# Shaping an antibody interface against a CdiI immunity protein

The target is a CdiI immunity protein domain-containing protein from Curtobacterium, and the binder is an antibody Fv. Every structure and binding effect here is computed rather than measured.

Target sequence: MPDDVSPVDLVDLESLTKQYPHSWTLMGAYCTVDWRDEYETAERLYDDAFGRMNRGELEEIDAELGGIAAEYPTDDAIERLLDTIGTGLDPSLDTGRTPVQWLGDLRRHVRGLIDARDA

Starting design: VH: QVQLVQSGAEVKKPGSSVKVSCKASGGTSNRYTISWVRQAPGQGLEWMGGIIINSGTANYAQKFQGRVTITADESTSTAYMELSSLRSEDTAVYYCARRVGIRAPSPVFNVWGQGTMVTVSS VL: QSVLTQPPSVSGAPGQRVTISCTGGNSGIGFGNFFHWYQQLPGAAPKLLIYGNDERLSGVPDRFSGSQSGTSASLAITGLQADDEADYYCQSFEFVYKLVFFGGGTQLTVL

Predicted structure:
């Protein structure tokens, strides 16, 4: 699959950052061009990105990921979303999982963090 | 400790090209990014682009698109920046840089090469 | 042109406090989230001081501090010393084109 989807395929990024602010912070800010310098696995990156968040904030992230899963239910849809965000994370390369599987994995990881909180 | 060592100073004529090398040592991973930042005399820092060493995937600042080529040789842990169609305003110190041991959002550079002066004059 | 605006110069007397601003202005998507700060002495490569808005790199004195509000960041230096005389750069990331931007730089003079 092509790695560089044309800018003509971009959705309004400003709307995405308002609708999915936590997911945007993970994918747009933490998963930058050099994220692999310090994170051996994507899970370690998730732990850093979300590690100081309280239960309520993590529940907001879980709700965002649920909305993304509903709006982008196929591998192709998620790939286009990730290309629109411009993330440095590639689900296949970095996790060995399809985009749909990766999103499920991310959501399970967030739920694990929720379970670990005292709230 | 990770160190970045760059090739020596260059004097070039307008219209020619320059290729600066940046060799990394002291690290254990081949999964990192080298960025290139230049600084003209008396001017500020300007990011040119970067490359992921093990994949060879490069990203470029718009200003340099079409004139800069960034490549890597994973086997020697060396990144290269080639700037073509040189002009007098390309006279600058060219740095390579990366992060080591910093976990933060957005690219950040705590390890820098010594800099390579490139002078473009006839 | 830089999309991050810094004052070209600031000054202060020894022992005083100065701040250096870094403003993203109308730069759009993704700016102003996370800023890093660098010090550059004459003839030397830049040195990272503050990352992730407010985290000091190991070895940086606590009289250096960073903060962020909206698309702007600030570096504060208290107890000014002659050795603080340097150029200071902010840096952030623009997400649409995946670009690193440095501010124009601020020359700090200790009078």
């Amino acid at each position: 699959m092509p790695d560089d989807v044309s800018p003509v395929d971009l959705v309004d990024l400003e709307s995405l950052t308002k609708q999915y602010p936590h997911s945007w912070t993970l994918m747009g800010a933490y998963c930058t061009v050099d994220w692999r310098d310090e994170y051996e696995t994507a899970e370690r990156l998730y732990d850093d990105a979300f590690g100081r968040m309280n239960r309520g904030e993590l529940e907001e992230i879980d709700a965002e990921l649920g909305g993304i899963a509903a709006e982008y239910p196929t591998d192709d849809a998620i790939e286009r979303l990730l290309d629109t965000i411009g993330t440095g994370l590639d689900p296949s390369l970095d996790t060995g999982r399809t985009p749909v599987q990766w999103l499920g994995d991310l959501r399970r990881h967030v739920r694990g963090l929720i379970d670990a909180r005292d709230a | 400790q990770v160190q970045l060592v760059q090739s020596g100073a260059e004097v070039k004529k307008p219209g020619s090209s320059v290729k600066v090398s940046c060799k990394a040592s002291g690290g254990t991973s081949n999964r990192y990014t080298i960025s290139w930042v230049r600084q003209a005399p008396g001017q500020g820092l300007e990011w040119m682009g970067g490359i992921i060493i093990n994949s060879g995937t490069a990203n470029y600042a718009q200003k340099f698109q079409g004139r800069v080529t960034i490549t890597a040789d994973e086997s020697t842990s060396t990144a290269y920046m080639e700037l073509s169609s040189l002009r007098s305003e390309d006279t600058a110190v060219y740095y390579c840089a990366r992060r080591v041991g910093i976990r933060a959002p957005s690219p950040v550079f705590n390890v820098w090469g010594q800099g390579t002066m490139v002078t473009v004059s006839s | 042109q830089s999309v991050l605006t810094q004052p070209p110069s600031v000054s202060g007397a020894p022992g005083q406090r100065v701040t250096i601003s870094c403003t993203g202005g109308n730069s759009g998507i993704g700016f102003g989230n996370f800023f890093h700060w660098y010090q550059q002495l004459p003839g030397a490569a830049p040195k990272l001081l503050i990352y992730g808005n407010d985290e000091r790199l190991s070895g940086v004195p606590d009289r250096f501090s960073g903060s962020q509000s909206g698309t702007s960041a600030s570096l504060a230096i208290t107890g000014l010393q002659a050795d603080d005389e340097a150029d200071y750069y902010c840096q952030s990331f623009e997400f649409v084109y995946k670009l690193v931007f440095f501010g124009g730089g601020t020359q700090l003079t200790v009078l």

Binder residues carry H: (heavy chain) or L: (light chain), and target residues have no prefix. Numbering is sequential along each chain.

In the starting design, the heavy chain faces an acidic stretch. H:Arg99 forms a salt bridge with Asp34, while H:Arg103 lies against Glu38 and Tyr39. Further along CDR-H3, H:Pro105 rests on Ala29 and Tyr30, and H:Ser106 shares a backbone hydrogen bond with Ala29. The light chain covers the helical surface from Trp24 to Ala29, mainly with L:Ile29, L:Phe34 and L:Phe95.

Each mutant is built on, and compared with, the incumbent, the best design so far.

## 1. H:I102L/L:F34M/L:F93L

Put simply, H:I102L/L:F34M/L:F93L is predicted to make this binder stick more tightly. H:Leu102 grazes Glu38, as isoleucine did. In CDR-L1, L:Met34 gives up the ring's packing on Thr25 and Ala29 and just brushes Tyr30. In CDR-L3, L:Leu93 loses Thr32.

The pose shifts, bringing L:Val96 onto Thr17, L:Tyr97 onto Leu13 and L:Lys98 onto Gly28. Smaller side chains may permit a better seating, but this mutant cannot apportion the credit. It becomes the incumbent.

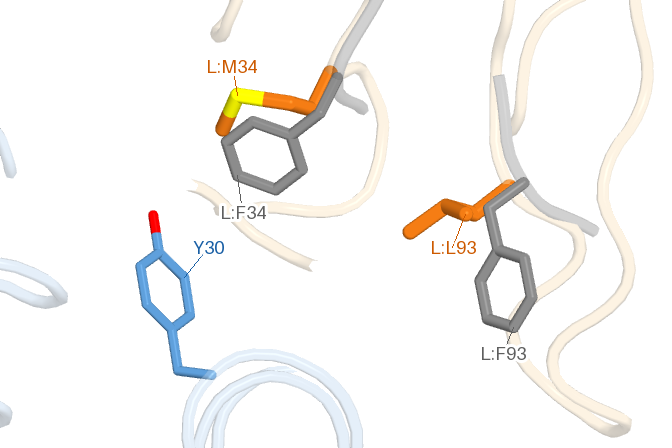
L:F34M and L:F93L near Tyr30, with the old binder laid onto the new pose; old side chains are gray, new ones orange and target residues blue. Here and below, any dashes link polar atoms that lie close in one sampled model; the text follows the consensus of the predictions, so the two can differ.

## 2. H:Y32R/H:N54R/H:A104G

Modelled binding is badly hurt by H:Y32R/H:N54R/H:A104G. Beforehand, H:Tyr32 only grazes Val33, H:Ala104 only grazes Tyr30, and H:Asn54 has no stable contact. The mutant has no reliable pose, so its contacts offer no explanation. Adding arginines against an acidic target evidently guarantees nothing.

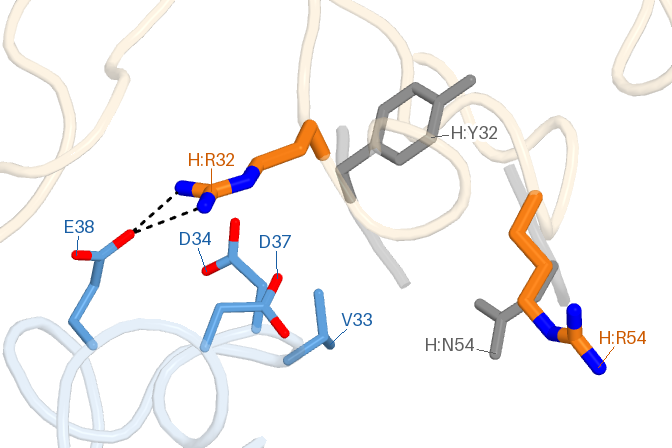
H:Y32R and H:N54R, shown with Val33, Asp34, Asp37 and Glu38.

## 3. L:F95A

With L:F95A, predicted binding is essentially preserved. The CDR-L3 ring no longer packs on Trp24, but L:Ala95 hydrogen-bonds to that residue through the backbone, and H:Pro105 gains contact with Ala29. These gains may offset the missing ring. The incumbent keeps phenylalanine.

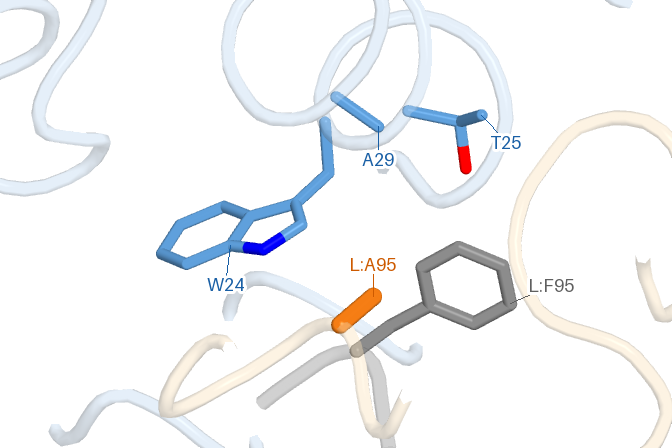
L:F95A beside Trp24, Thr25 and Ala29.

## 4. H:S106G

In terms of predicted binding, H:S106G improves on the incumbent. Glycine keeps the backbone hydrogen bond to Ala29 while shedding serine's contact with Thr32. H:Pro105 now packs on Ala29, and H:Arg99 trades a hydrogen bond to Thr32 for packing on Asp34. Removing the side chain plausibly lets CDR-H3 settle more snugly. The substitution is carried forward.

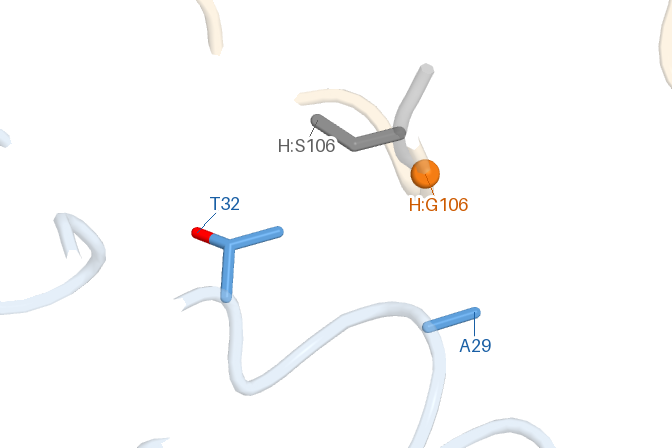
H:S106G beside Ala29 and Thr32.

## 5. H:G101E

It seems that H:G101E is strongly unfavorable to computed binding. Both glycine and glutamate barely reach Glu38, but H:Arg99 leaves its packing on Asp34 and returns to Thr32. A carboxylate beside an acidic patch is probably repelled, and losing glycine may also strain CDR-H3.

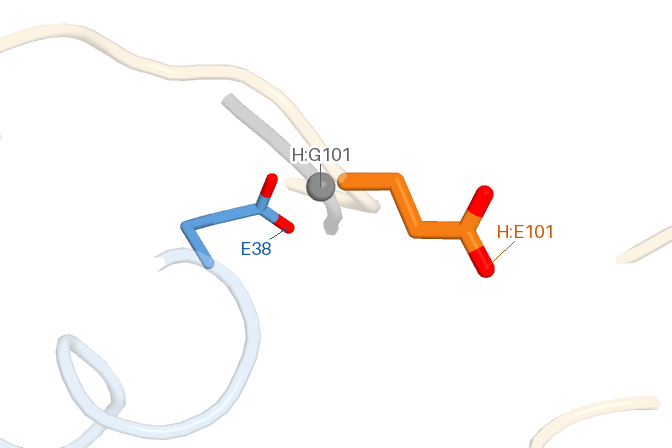
H:G101E beside Glu38.

## 6. H:P105I/H:G106Y/L:I29L

H:P105I/H:G106Y/L:I29L is expected to make the binder stick far less tightly. H:Ile105 holds Tyr30 but loses Ala29. H:Tyr106 packs on Thr32 without the backbone bond to Ala29, and L:Leu29 loses isoleucine's contacts with Thr17 and Pro21. H:Arg99 also stops packing on Asp34, and H:Arg103 lets go of Glu38. Disruption of CDR-H3 is a likely cause, though the substitutions are not separated here.

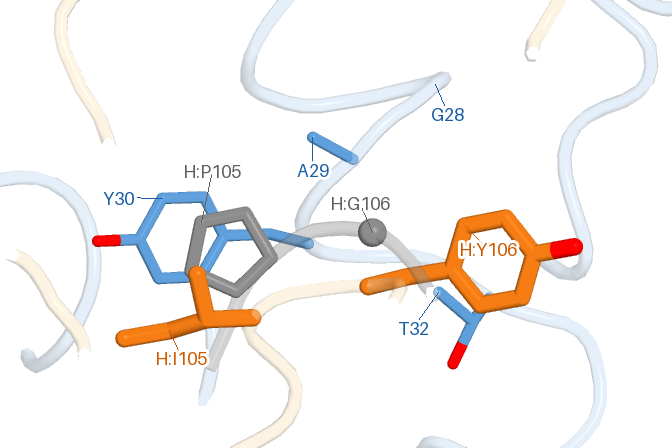
H:P105I and H:G106Y, shown with Gly28, Ala29, Tyr30 and Thr32.

## 7. H:Y32G/H:T33R/L:I29R

When evaluated, H:Y32G/H:T33R/L:I29R greatly hurts predicted binding. In the incumbent, both CDR-H1 residues skim Val33, and L:Ile29 packs on Thr17 and Pro21. Long, charged side chains may suit these uncharged surfaces poorly, but no trustworthy pose emerges to support that reading.

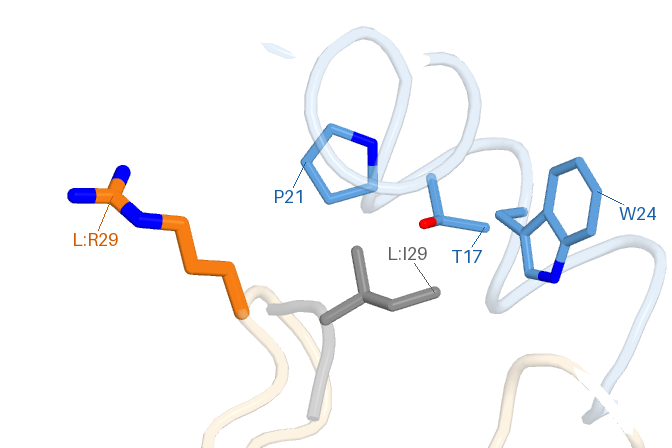
L:I29R near Thr17, Pro21 and Trp24, with the mutant laid onto the earlier design's pose.

## 8. L:I29Y/L:F31G/L:F95Y

In mutant L:I29Y/L:F31G/L:F95Y, modelled binding is diminished. L:Tyr29 retains the packing on Thr17 and Pro21. However, L:Gly31 loses the phenylalanine's contact with Thr25, and L:Tyr95 keeps Ala29 but loses Trp24. Thinner coverage of this helix could explain the decline, without singling out one substitution.

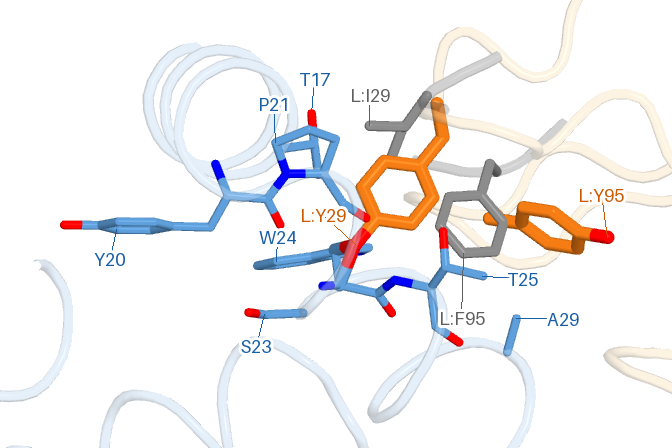
L:I29Y and L:F95Y, shown with Thr17, Tyr20, Pro21, Ser23, Trp24, Thr25 and Ala29.

## 9. L:I29S

For computed binding, L:I29S is neither a clear gain nor a clear loss. The small, polar serine abandons Thr17 and Pro21 and only brushes Thr25. Isoleucine's packing therefore appears to contribute little, a reminder that a visible contact need not be an important one. The incumbent stands.

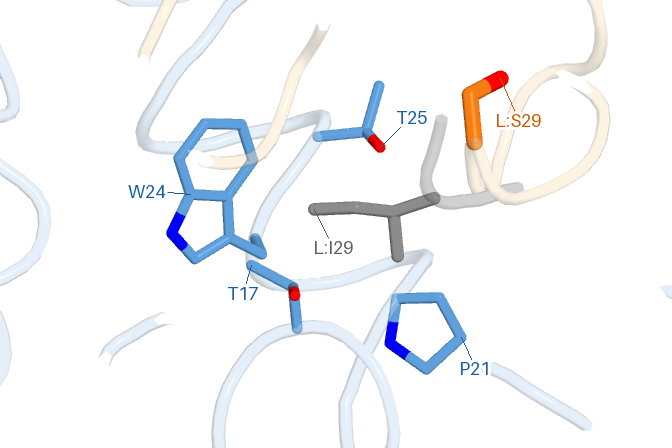
L:I29S near Thr17, Pro21, Trp24 and Thr25.

## 10. L:G32P

Placed in the incumbent, L:G32P appears favorable to predicted binding. Glycine makes no lasting target contact, whereas proline packs on Thr25. Its ring offers a compact nonpolar surface and may also stiffen CDR-L1 in a suitable shape. This mutant becomes the incumbent.

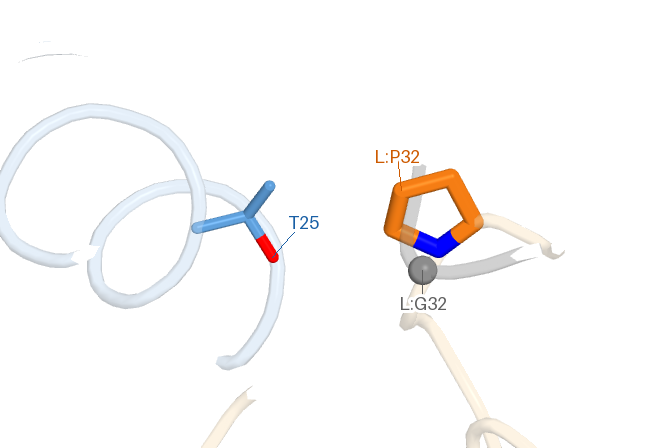
L:G32P beside Thr25, with the old binder laid onto the new pose.

## 11. L:M34F

Put simply, L:M34F is predicted to loosen the binder's hold. Methionine grazes Tyr30, and the restored phenylalanine grazes both Thr25 and Tyr30, so the contacts do not explain the loss. A flexible chain may fit here more easily than a rigid ring. The result suggests that methionine contributed to the gain in mutant 1, and it stays.

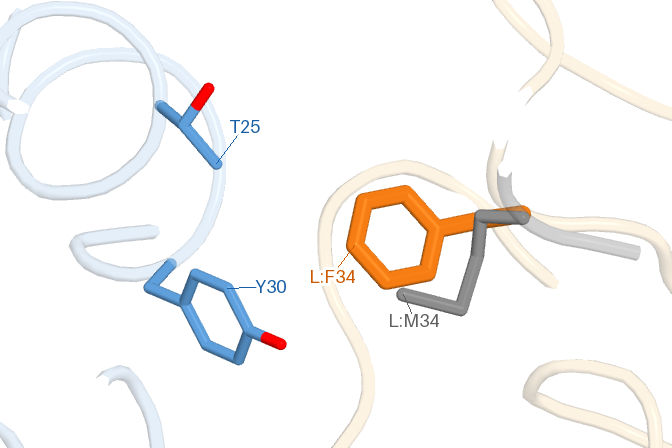
L:M34F beside Thr25 and Tyr30.

## 12. L:I29Y/L:M34F/L:F95Y

Computed binding is severely hurt by L:I29Y/L:M34F/L:F95Y. L:Tyr29 exchanges a light touch on Pro21 for a backbone hydrogen bond to Thr17 and packing on Lys18. L:Phe34 skims Ala29 instead of Tyr30. L:Tyr95 packs on Trp24 and Ala29, but loses Thr25 and the backbone bond to Trp24.

The pose shifts, costing H:Arg99 its packing on Asp34 and H:Arg103 a salt bridge with Glu38. Added light-chain bulk may thus pull the heavy chain out of position.

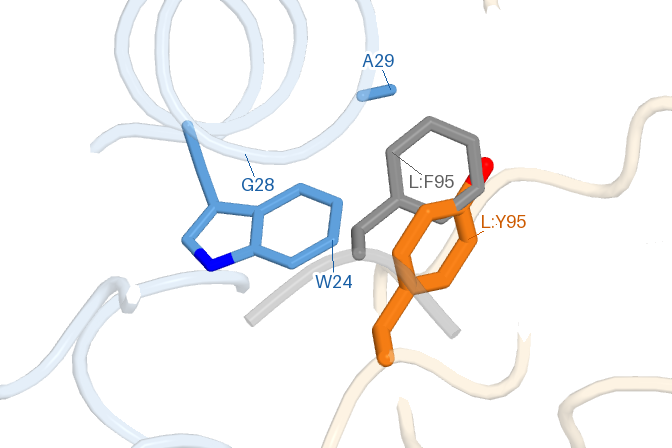
L:F95Y near Trp24, Gly28 and Ala29, with the old binder laid onto the new pose.

## 13. H:G106Y

With H:G106Y, predicted binding is sharply diminished. Tyrosine keeps the backbone bond to Ala29 and adds packing on Thr32. Yet H:Arg99 swaps its packing on Asp34 for a hydrogen bond to Thr32, and the H:Arg103 salt bridge with Glu38 disappears.

Glycine outperforms both serine and tyrosine, suggesting that a side chain here crowds the loop. This substitution alone could account for much of the loss in mutant 6.

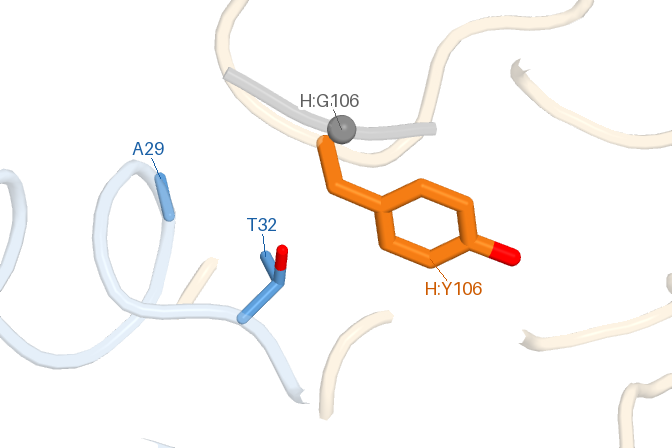
H:G106Y beside Ala29 and Thr32.

## 14. L:G30W

In terms of modelled binding, L:G30W is a step backward. Glycine lightly touches Pro21 and His22, while tryptophan finds no stable contact. L:Phe95 gains packing on Trp24 and L:Val96 on Glu14, but H:Arg103 loses its salt bridge with Glu38. The large ring may disturb CDR-L1 and the binder's seating without offering any packing of its own.

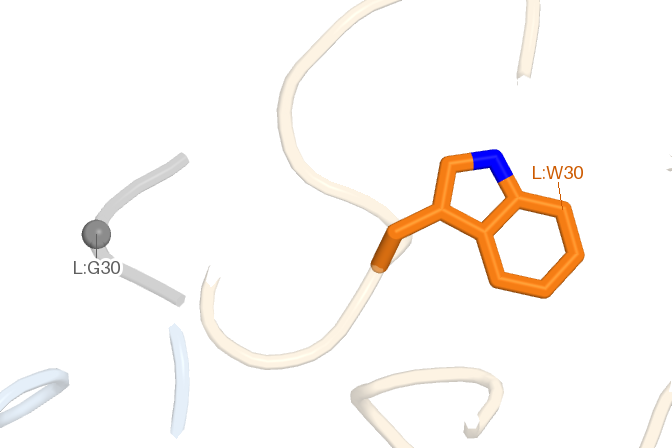
L:G30W, with the old binder laid onto the new pose and no target residue close enough to be drawn.

## 15. L:G28N/L:M34F/L:Y97R

It seems that L:G28N/L:M34F/L:Y97R is highly unfavorable to predicted binding. L:Asn28 brushes Glu14, where glycine had no steady contact, and L:Phe34 packs on Thr25 and Ala29 rather than grazing Tyr30. L:Arg97 forfeits tyrosine's nonpolar packing on Leu13.

The pose shifts, L:Phe95 leaves Thr25, and the H:Arg103 salt bridge with Glu38 breaks. L:M34F is unfavorable alone, but the others' shares remain unresolved.

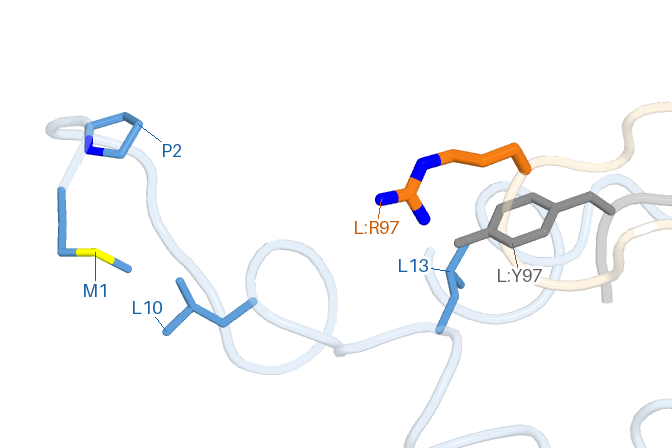
L:Y97R, shown with Met1, Pro2, Leu10 and Leu13.

## What the target wants

The best design is mutant 10, carrying H:I102L/H:S106G/L:G32P/L:F34M/L:F93L. It is predicted to bind far better than the starting design, with moderate confidence in the interface.

Final design: VH: QVQLVQSGAEVKKPGSSVKVSCKASGGTSNRYTISWVRQAPGQGLEWMGGIIINSGTANYAQKFQGRVTITADESTSTAYMELSSLRSEDTAVYYCARRVGLRAPGPVFNVWGQGTMVTVSS VL: QSVLTQPPSVSGAPGQRVTISCTGGNSGIGFPNMFHWYQQLPGAAPKLLIYGNDERLSGVPDRFSGSQSGTSASLAITGLQADDEADYYCQSLEFVYKLVFFGGGTQLTVL

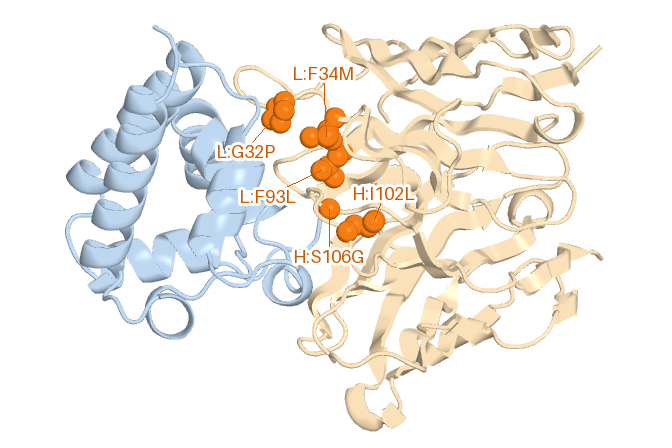
The whole final complex, with the target pale blue, the binder pale orange and side chains that differ from the start as orange spheres.

The predictions favor a CDR-H3 that presents H:Arg99 to Asp34 and H:Arg103 to Glu38 and Tyr39. Neither arginine is substituted directly, but weaker mutants repeatedly disturb their contacts. H:Pro105 covers Ala29 and Tyr30, while position H:106 does best as glycine, bonding to Ala29 through its backbone.

On the light chain, the predictions favor compact L:Pro32 against Thr25 and flexible methionine at L:34. Nonpolar contacts run from L:Phe31 on Pro21 and Trp24 to L:Val96 and L:Tyr97 on Leu13. L:Asp54 and L:Glu55 form salt bridges with Arg52, though their value is untested. Positions L:29 and L:95 each tolerate a small residue.

The predictions disfavor glutamate at H:101 and aromatic rings at H:106, L:30 and L:34. Overall, they favor side chains that fit the helical surface while leaving the CDR-H3 arginines seated on the acidic patch.